Changing an antibody Fv against a bacterial XRE family transcriptional regulator

The XRE family regulator, our target: MGNKYTVPLNVGAIRESCFRPADKWTPPTGDELRYLLENVLNLSQEGLARHVGVNGRTVRRWVNGESDIAYSVWCILCIDAGLPPIWK

The starting heavy (HC) and light (LC) chains, each numbered sequentially: VH: QVHLVQSGAEVKKPGASVKVSCKASGYDFTVYQAHWVRQAPGQRLEWMGWIFVRLGSARYSQKFQDRVTITRDTSASTAYMELSSLRSEDTAVYYCALQGLGYDVGGLAIWGQGTMVTVSS VL: DIVMTQSPDSLAVSLGERATINCKSSQNLRYGNSENIFLAWYQQKPGQPPKLLFYWASTRASGVPDRFSGSGSGTDFTLTISSLQAEDVAVYYCHQYVTPTRTFGGGTKVEIK

Predicted complex (target, then binder):
């Protein structure tokens, strides 16, 4: 039995509970999302908006903590960051 | 284990450009941030910038942003740093280093051997 | 950019004695509500690339001898060598990775007295 749930991402600013299957998932805070975008992916808010097909206002609300990022969008970002699928 | 091998020493004239390569082996290169750090003889380490290998997005030190370009070729498992408009004060050893994507390791855990770039007339 | 200031610039210590290296940041090195401190220490011997000693301020990297310790909080950080050995002669650097633009301290050269 391999250690397939070991997260290979340096995510020291993001709680481990953000990397769980949907039924045990904690939505990242705006700060945690900003960390992933800026310190891991180097992806601007407008870049994220284009990447996942939402308007820029939606992304700004996620980053400001005004609403939670959708689990499916977060999963896409985790794959982009080189993590194994967190939904498994 | 990931292993980094950099291109060989370079001698350049002022005004020229240099492109240093950093080839990774032994692991999936795309899960790393590749950083470039230089060190002039007897001087401190100086961070130049990084690229997230999977997306190819790069960020640069404000000091170097007008002259440095960091790129990668994922099929060759290689990162590149190009510094243009060289001056004598750019004489330094240029290192690539990887910041890994794991919960338990921060900082720059894996370093290349360094590439000496000498700028002289 | 976050300024990282090391002191002293150089340090001469007798074999077996304690060496203490200080690093001060211009800003706190925590991010959001994380308890992690985004500070690393490196050792660089002549002619070699730097070697990671500590990350998260106090977490020892693999293969680093027990005589080394990292500590600190807020903006003040310390690397300590409890009993200096000959192989510890090197330049030591602190490094912040809390912001996308990384910065190193100026280095502290440790020599045998």
């Amino acid at each position: 039995m391999g250690n397939k749930y070991t997260v290979p991402l340096n995510v020291g600013a993001i709680r481990e509970s953000c990397f769980r299957p949907a039924d045990k998932w904690t939505p990242p805070t705006g700060d945690e999302l900003r960390y992933l975008l800026e310190n891991v992916l180097n992806l601007s808010q407008e870049g994220l908006a284009r990447h996942v097909g939402v308007n820029g206002r939606t992304v700004r609300r996620w980053v400001n903590g005004e609403s939670d990022i959708a689990y499916s969008v977060w999963c896409i970002l985790c794959i982009d960051a080189g993590l194994p699928p967190i939904w498994k | 284990q990931v292993h980094l091998v950099q291109s060989g020493a370079e001698v350049k004239k002022p005004g020229a450009s240099v492109k240093v390569s950093c080839k990774a082996s032994g692991y999936d290169f795309t899960v790393y941030q590749a950083h470039w750090v230089r060190q002039a003889p007897g001087q401190r380490l100086e961070w130049m910038g990084w690229i997230f290998v999977r997306l190819g997005s790069a960020r640069y030190s404000q000091k170097f942003q007008d002259r440095v370009t960091i790129t990668r070729d994922t099929s060759a498992s290689t990162a590149y740093m190009e510094l243009s408009s060289l001056r004598s004060e750019d004489t330094a050893v240029y290192y690539c280093a990887l910041q890994g994507l794991g919960y338990d390791v921060g900082g720059l855990a894996i370093w290349g051997q360094g590439t000496m770039v000498t700028v002289s007339s | 950019d976050i300024v990282m200031t090391q002191s002293p610039d150089s340090l001469a210590v007798s074999l077996g004695e304690r060496a203490t290296i200080n690093c001060k940041s211009s800003q706190n090195l925590r991010y959001g509500n994380s308890e992690n401190i985004f500070l690393a220490w490196y050792q660089q011997k002549p002619g070699q690339p730097p070697k990671l000693l500590f990350y998260w301020a106090s977490t020892r990297a693999s293969g680093v001898p027990d005589r080394f310790s990292g500590s600190g909080s807020g903006t003040d950080f310390t690397l300590t060598i409890s009993s200096l050995q000959a192989e510890d002669v090197a330049v030591y650097y602190c490094h912040q990775y809390v912001t996308p633009t990384r910065t190193f301290g100026g280095g502290t050269k440790v020599e045998i007295k």

All structures and effects described here come from computer prediction, and none is measured.

What does HC S57I do to a serine that touches target Asn42 and hydrogen bonds to the backbone of Leu41 and Asn42? Predicted binding is weaker, so the starting design remains the reference. Isoleucine contacts target Asn42 and Leu43 and forms a backbone hydrogen bond with Asn42, but the Leu41 bond disappears, probably for lack of the serine hydroxyl.

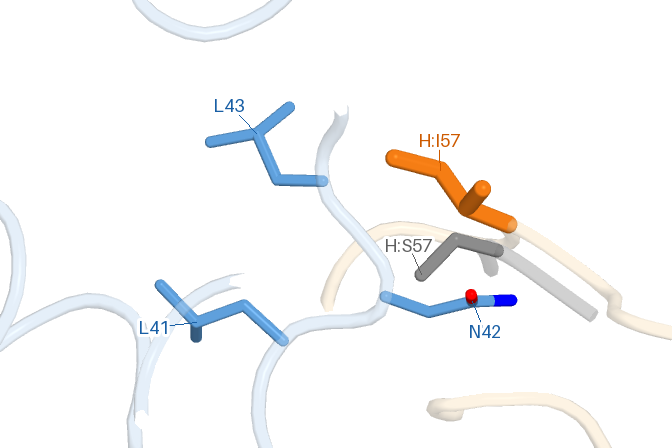
HC S57I is shown with target Leu41, Asn42 and Leu43, with the old side chain gray, the new one orange and the target blue. In every panel, a dashed line is a polar contact in that particular model; the text goes by what most predictions agree on, which may be fewer bonds.

HC Leu55 rests against target Leu41 and Asp80, so what happens with L55D? Predicted binding becomes far weaker. The mutant has no reliable pose, though repulsion between the new carboxylate and target Asp80 is a plausible cause.

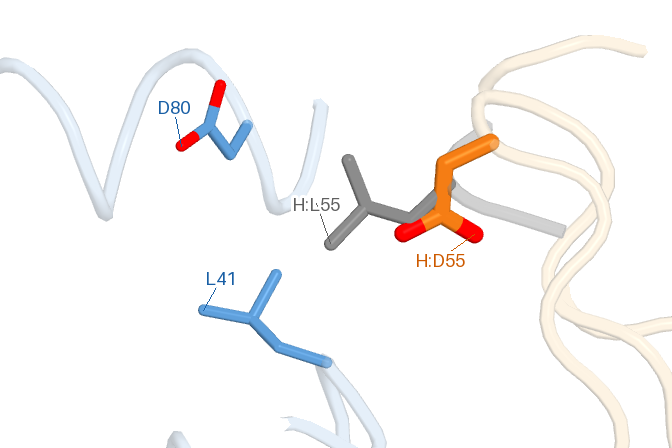
HC L55D is shown with target Leu41 and Asp80.

How does HC W50Y fare, where tryptophan lies against target Asn39, Val40 and Asn42? This mutant is predicted to bind far more weakly and cannot be placed with confidence. Tyrosine's hydroxyl may be hard to accommodate here.

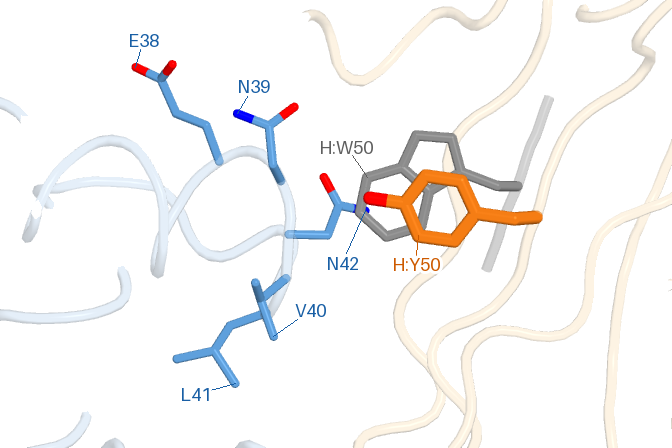
HC W50Y is shown with target residues Glu38 through Asn42.

What about HC F52N, replacing a ring that contacts target Leu41, Asp80 and Ala81? Predicted binding is stronger, and this mutant becomes the reference. Asparagine still touches target Leu41 and adds a hydrogen bond to the Val40 backbone, suggesting that a small amide suits this spot better than a ring. Nearby, HC Arg54 moves its hydrogen bond from the backbone of target Asp80 to that of Ile79.

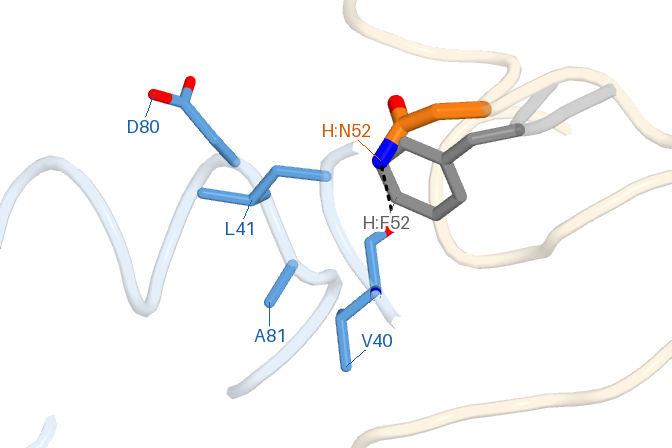
HC F52N is shown with target Val40, Leu41, Asp80 and Ala81.

With HC Arg54 bonded to that backbone and touching target Ile79 and Asp80, what does R54N do? Predicted binding is about the same, and the reference stays. Asparagine hydrogen bonds to the backbone of both residues, so a positive charge seems unnecessary.

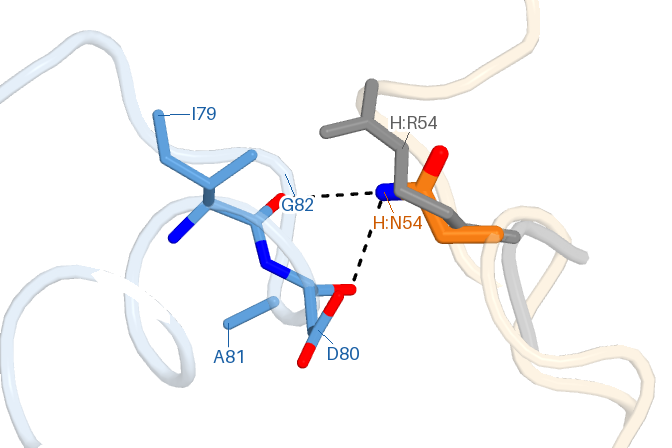
HC R54N is shown with target Ile79, Asp80, Ala81 and Gly82.

HC Ala58 hydrogen bonds through its backbone to target Asn42; what is the effect of A58T? There is little change in predicted binding, and alanine stays. Threonine keeps the same bond, which needs no particular side chain.

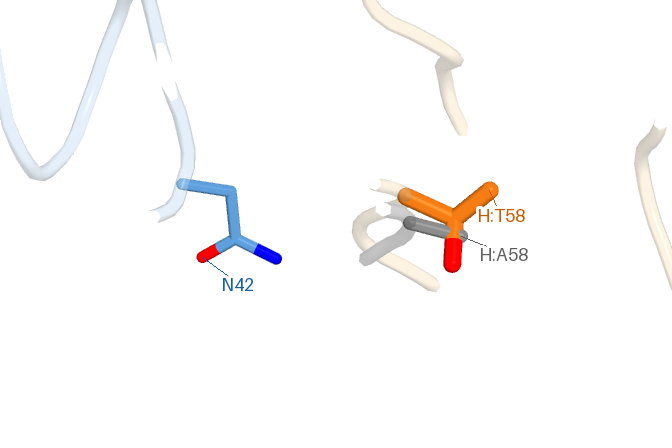
HC A58T is shown with target Asn42.

What happens when LC F38Y adds a hydroxyl to the ring lying against target Gly12, Ala13 and Tyr35? The prediction is weaker binding. Tyrosine keeps the target Tyr35 contact and bonds to the Ala13 backbone, but no longer packs against Gly12 or Ala13, and HC Leu101 loses touch with target Val40. The new bond apparently fails to repay the lost packing.

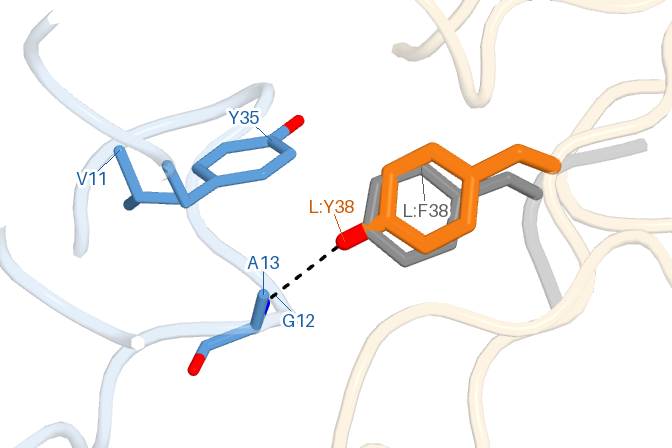
LC F38Y is shown with target Val11, Gly12, Ala13 and Tyr35.

How does HC Y103E affect a ring that sits against target Tyr5 and Val7? Predicted binding holds roughly level, leaving the reference as it is. Glutamate only grazes target Leu9, while HC Leu101 picks up target Pro8. The ring's contacts seem to contribute little.

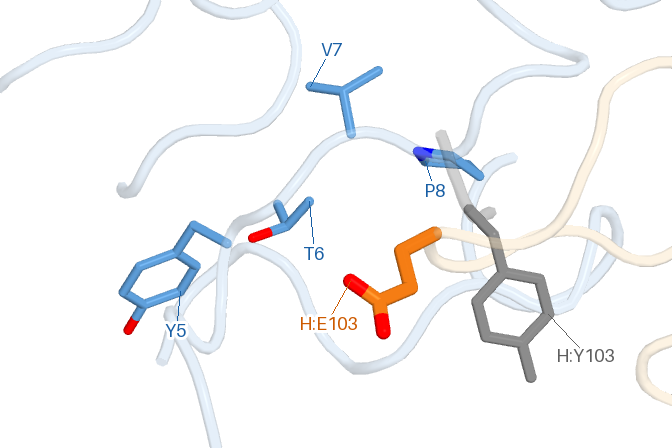
HC Y103E is shown with target Tyr5, Thr6, Val7 and Pro8.

And HC L101Q, where leucine touches target Val40? The mutant is predicted to bind about as well as the reference and is not kept. Glutamine finds no lasting contact, suggesting that the leucine's is dispensable.

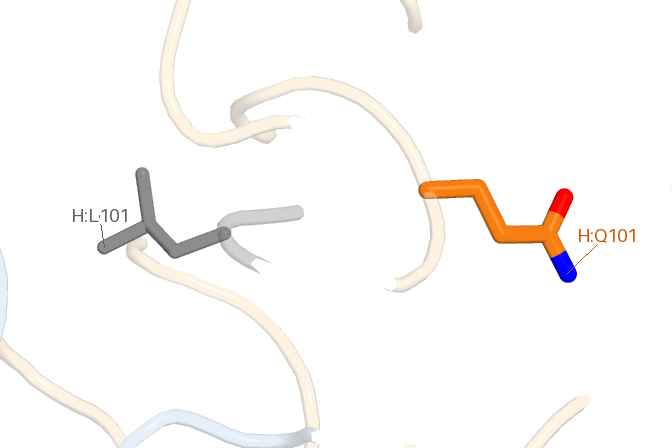
HC L101Q is shown with the old binder overlaid on the new pose and no target residue near enough to draw.

What does HC W50F do to the tryptophan against target Asn39, Val40 and Asn42? Predicted binding is essentially unchanged, and tryptophan stays. Phenylalanine touches only target Asn42, but new hydrogen bonds may compensate: HC Gln33 to the target Val40 backbone, and the LC Val98 backbone to target Asn39. This points to the hydroxyl as tyrosine's problem, although W50Y was tested before F52N was in place.

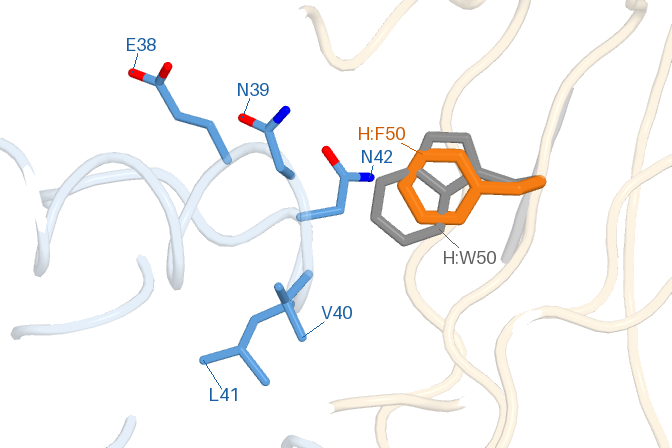
HC W50F is shown with target residues Glu38 through Asn42.

LC Tyr31 leans on target Ala13 and Tyr35, so how does Y31V fare? Far weaker binding is predicted. Valine touches the same two residues, while neighboring LC Ser34 loses target Ala13 and LC Asn36 gains packing on target Gly12. These shifts hardly explain so large a drop, but valine may offer too little surface to replace the ring.

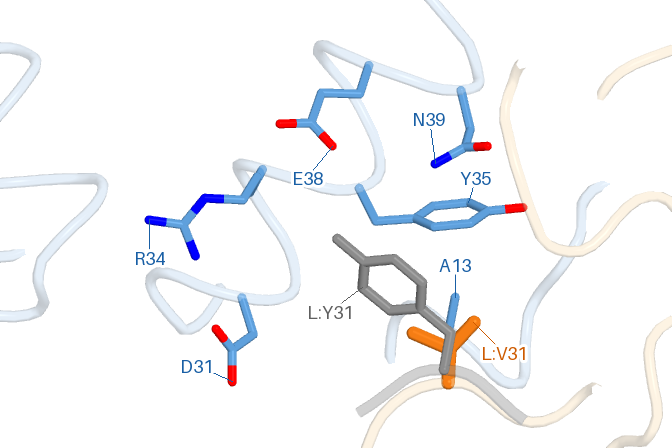
LC Y31V is shown with target Ala13, Asp31, Arg34, Tyr35, Glu38 and Asn39.

What follows from LC P100L, at a proline set against target Glu38 and Asn39? Predicted binding is much weaker. Leucine reaches both residues, and HC Leu101 loses target Val40, which accounts for little. Proline's rigidity may be what holds this loop in shape.

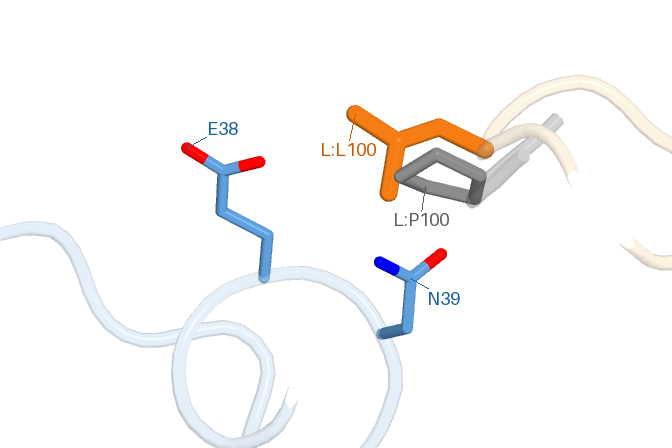
LC P100L is shown with target Glu38 and Asn39.

What if HC L101M replaces the leucine that touches target Val40? Binding is predicted to stay about the same, so leucine remains. Methionine contacts target Ala81 instead. Together with the glutamine result, this suggests a tolerant position.

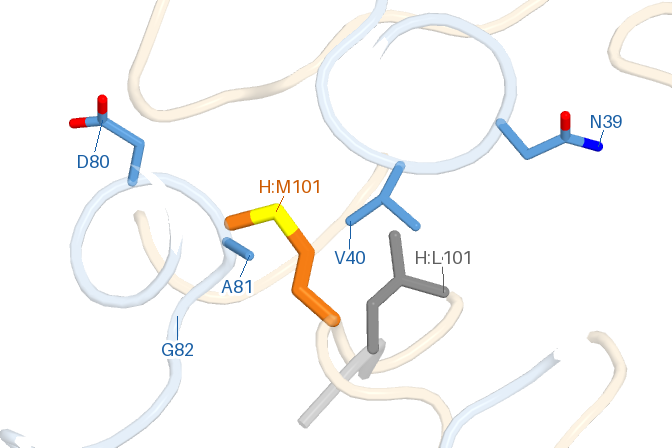
HC L101M is shown with target Asn39, Val40, Asp80, Ala81 and Gly82.

HC Leu55 now contacts target Leu41, Leu43 and Asp80; what does L55A do? The prediction is stronger binding, and this mutant, carrying F52N/L55A, becomes the reference. Alanine gives up that packing, but its backbone hydrogen bonds to the backbone of target Asp80, and HC Asn52 gains a bond to the target Ala81 backbone. A small neutral side chain probably lets the loop settle closer, without the repulsion aspartate would bring.

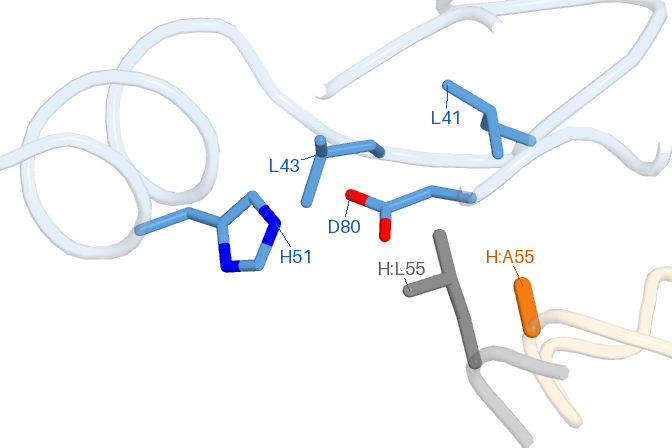
HC L55A is shown with target Leu41, Leu43, His51 and Asp80.

What does HC G102F do where glycine only brushes target Leu9, Asn10 and Val11? Predicted binding barely moves, and glycine stays. The ring contacts target Val11, Ala81, Gly82 and Leu83, but the bond between HC Ala55 and target Asp80 disappears, perhaps offsetting the gain.

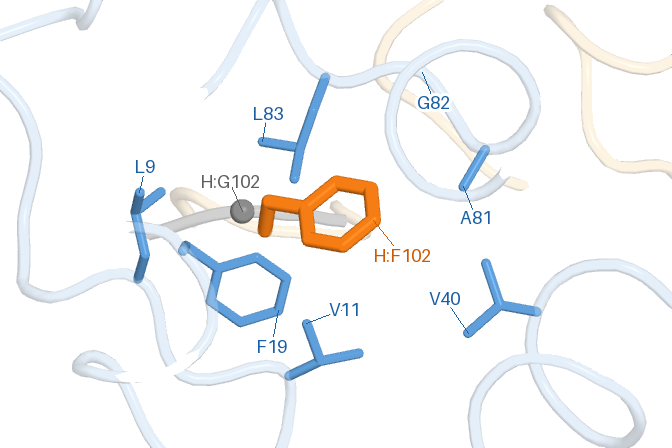
HC G102F is shown with target Leu9, Val11, Phe19, Val40, Ala81, Gly82 and Leu83.

How does HC R54V fare, with arginine bonded to the target Ile79 backbone and touching Asp80 and Gly82? Predicted binding weakens. Valine retains only the Gly82 contact, and HC Ala55 loses its bond to target Asp80. Since asparagine was tolerated in the earlier reference, the position likely needs a hydrogen bond donor more than a charge.

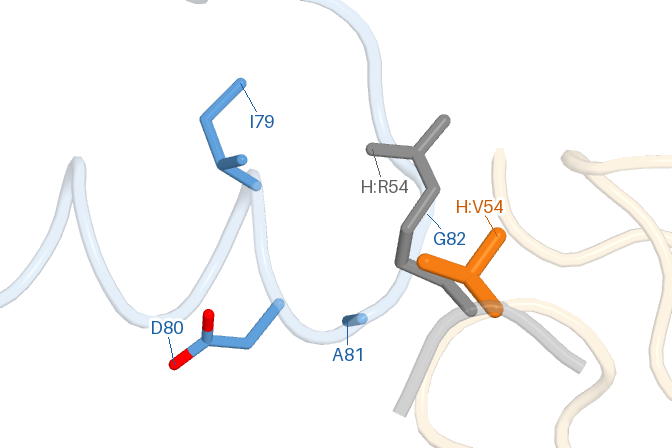
HC R54V is shown with target Ile79, Asp80, Ala81 and Gly82.

The best design overall is HC F52N/L55A, with a confidently modelled interface and far stronger predicted binding than the start: VH: QVHLVQSGAEVKKPGASVKVSCKASGYDFTVYQAHWVRQAPGQRLEWMGWINVRAGSARYSQKFQDRVTITRDTSASTAYMELSSLRSEDTAVYYCALQGLGYDVGGLAIWGQGTMVTVSS VL: DIVMTQSPDSLAVSLGERATINCKSSQNLRYGNSENIFLAWYQQKPGQPPKLLFYWASTRASGVPDRFSGSGSGTDFTLTISSLQAEDVAVYYCHQYVTPTRTFGGGTKVEIK

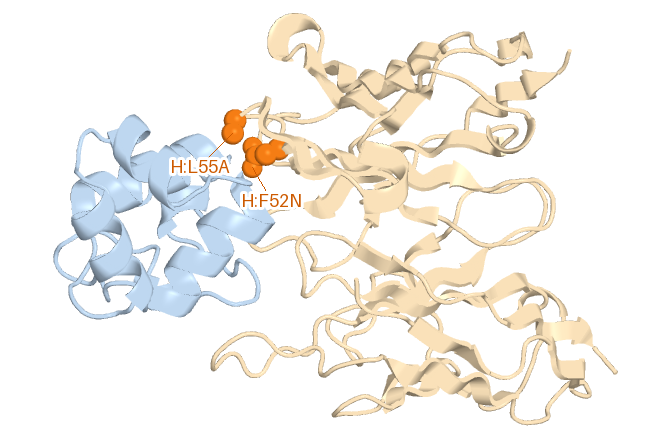
The whole final complex is shown with the target pale blue, the binder pale orange and the F52N/L55A side chains as orange spheres.

So what does this target want from a binder? Around target Val40 to Asn42 and Ile79 to Ala81, the predictions favor an HC loop that hydrogen bonds to the target's backbone: asparagine at 52, a donor such as arginine or asparagine at 54, small neutral alanine at 55 and serine at 57. HC 50 does best with tryptophan or phenylalanine. Against target Gly12, Ala13 and Tyr35 they favor the rings of LC Tyr31 and Phe38, and beside target Glu38 and Asn39, LC Pro100.

The predictions argue against an acid at HC 55, tyrosine at HC 50 or LC 38, branched nonpolar side chains at HC 54 or 57, valine at LC 31 and leucine at LC 100. HC 58 and 101 to 103 tolerate the changes tried, and extra contacts alone do not ensure stronger predicted binding.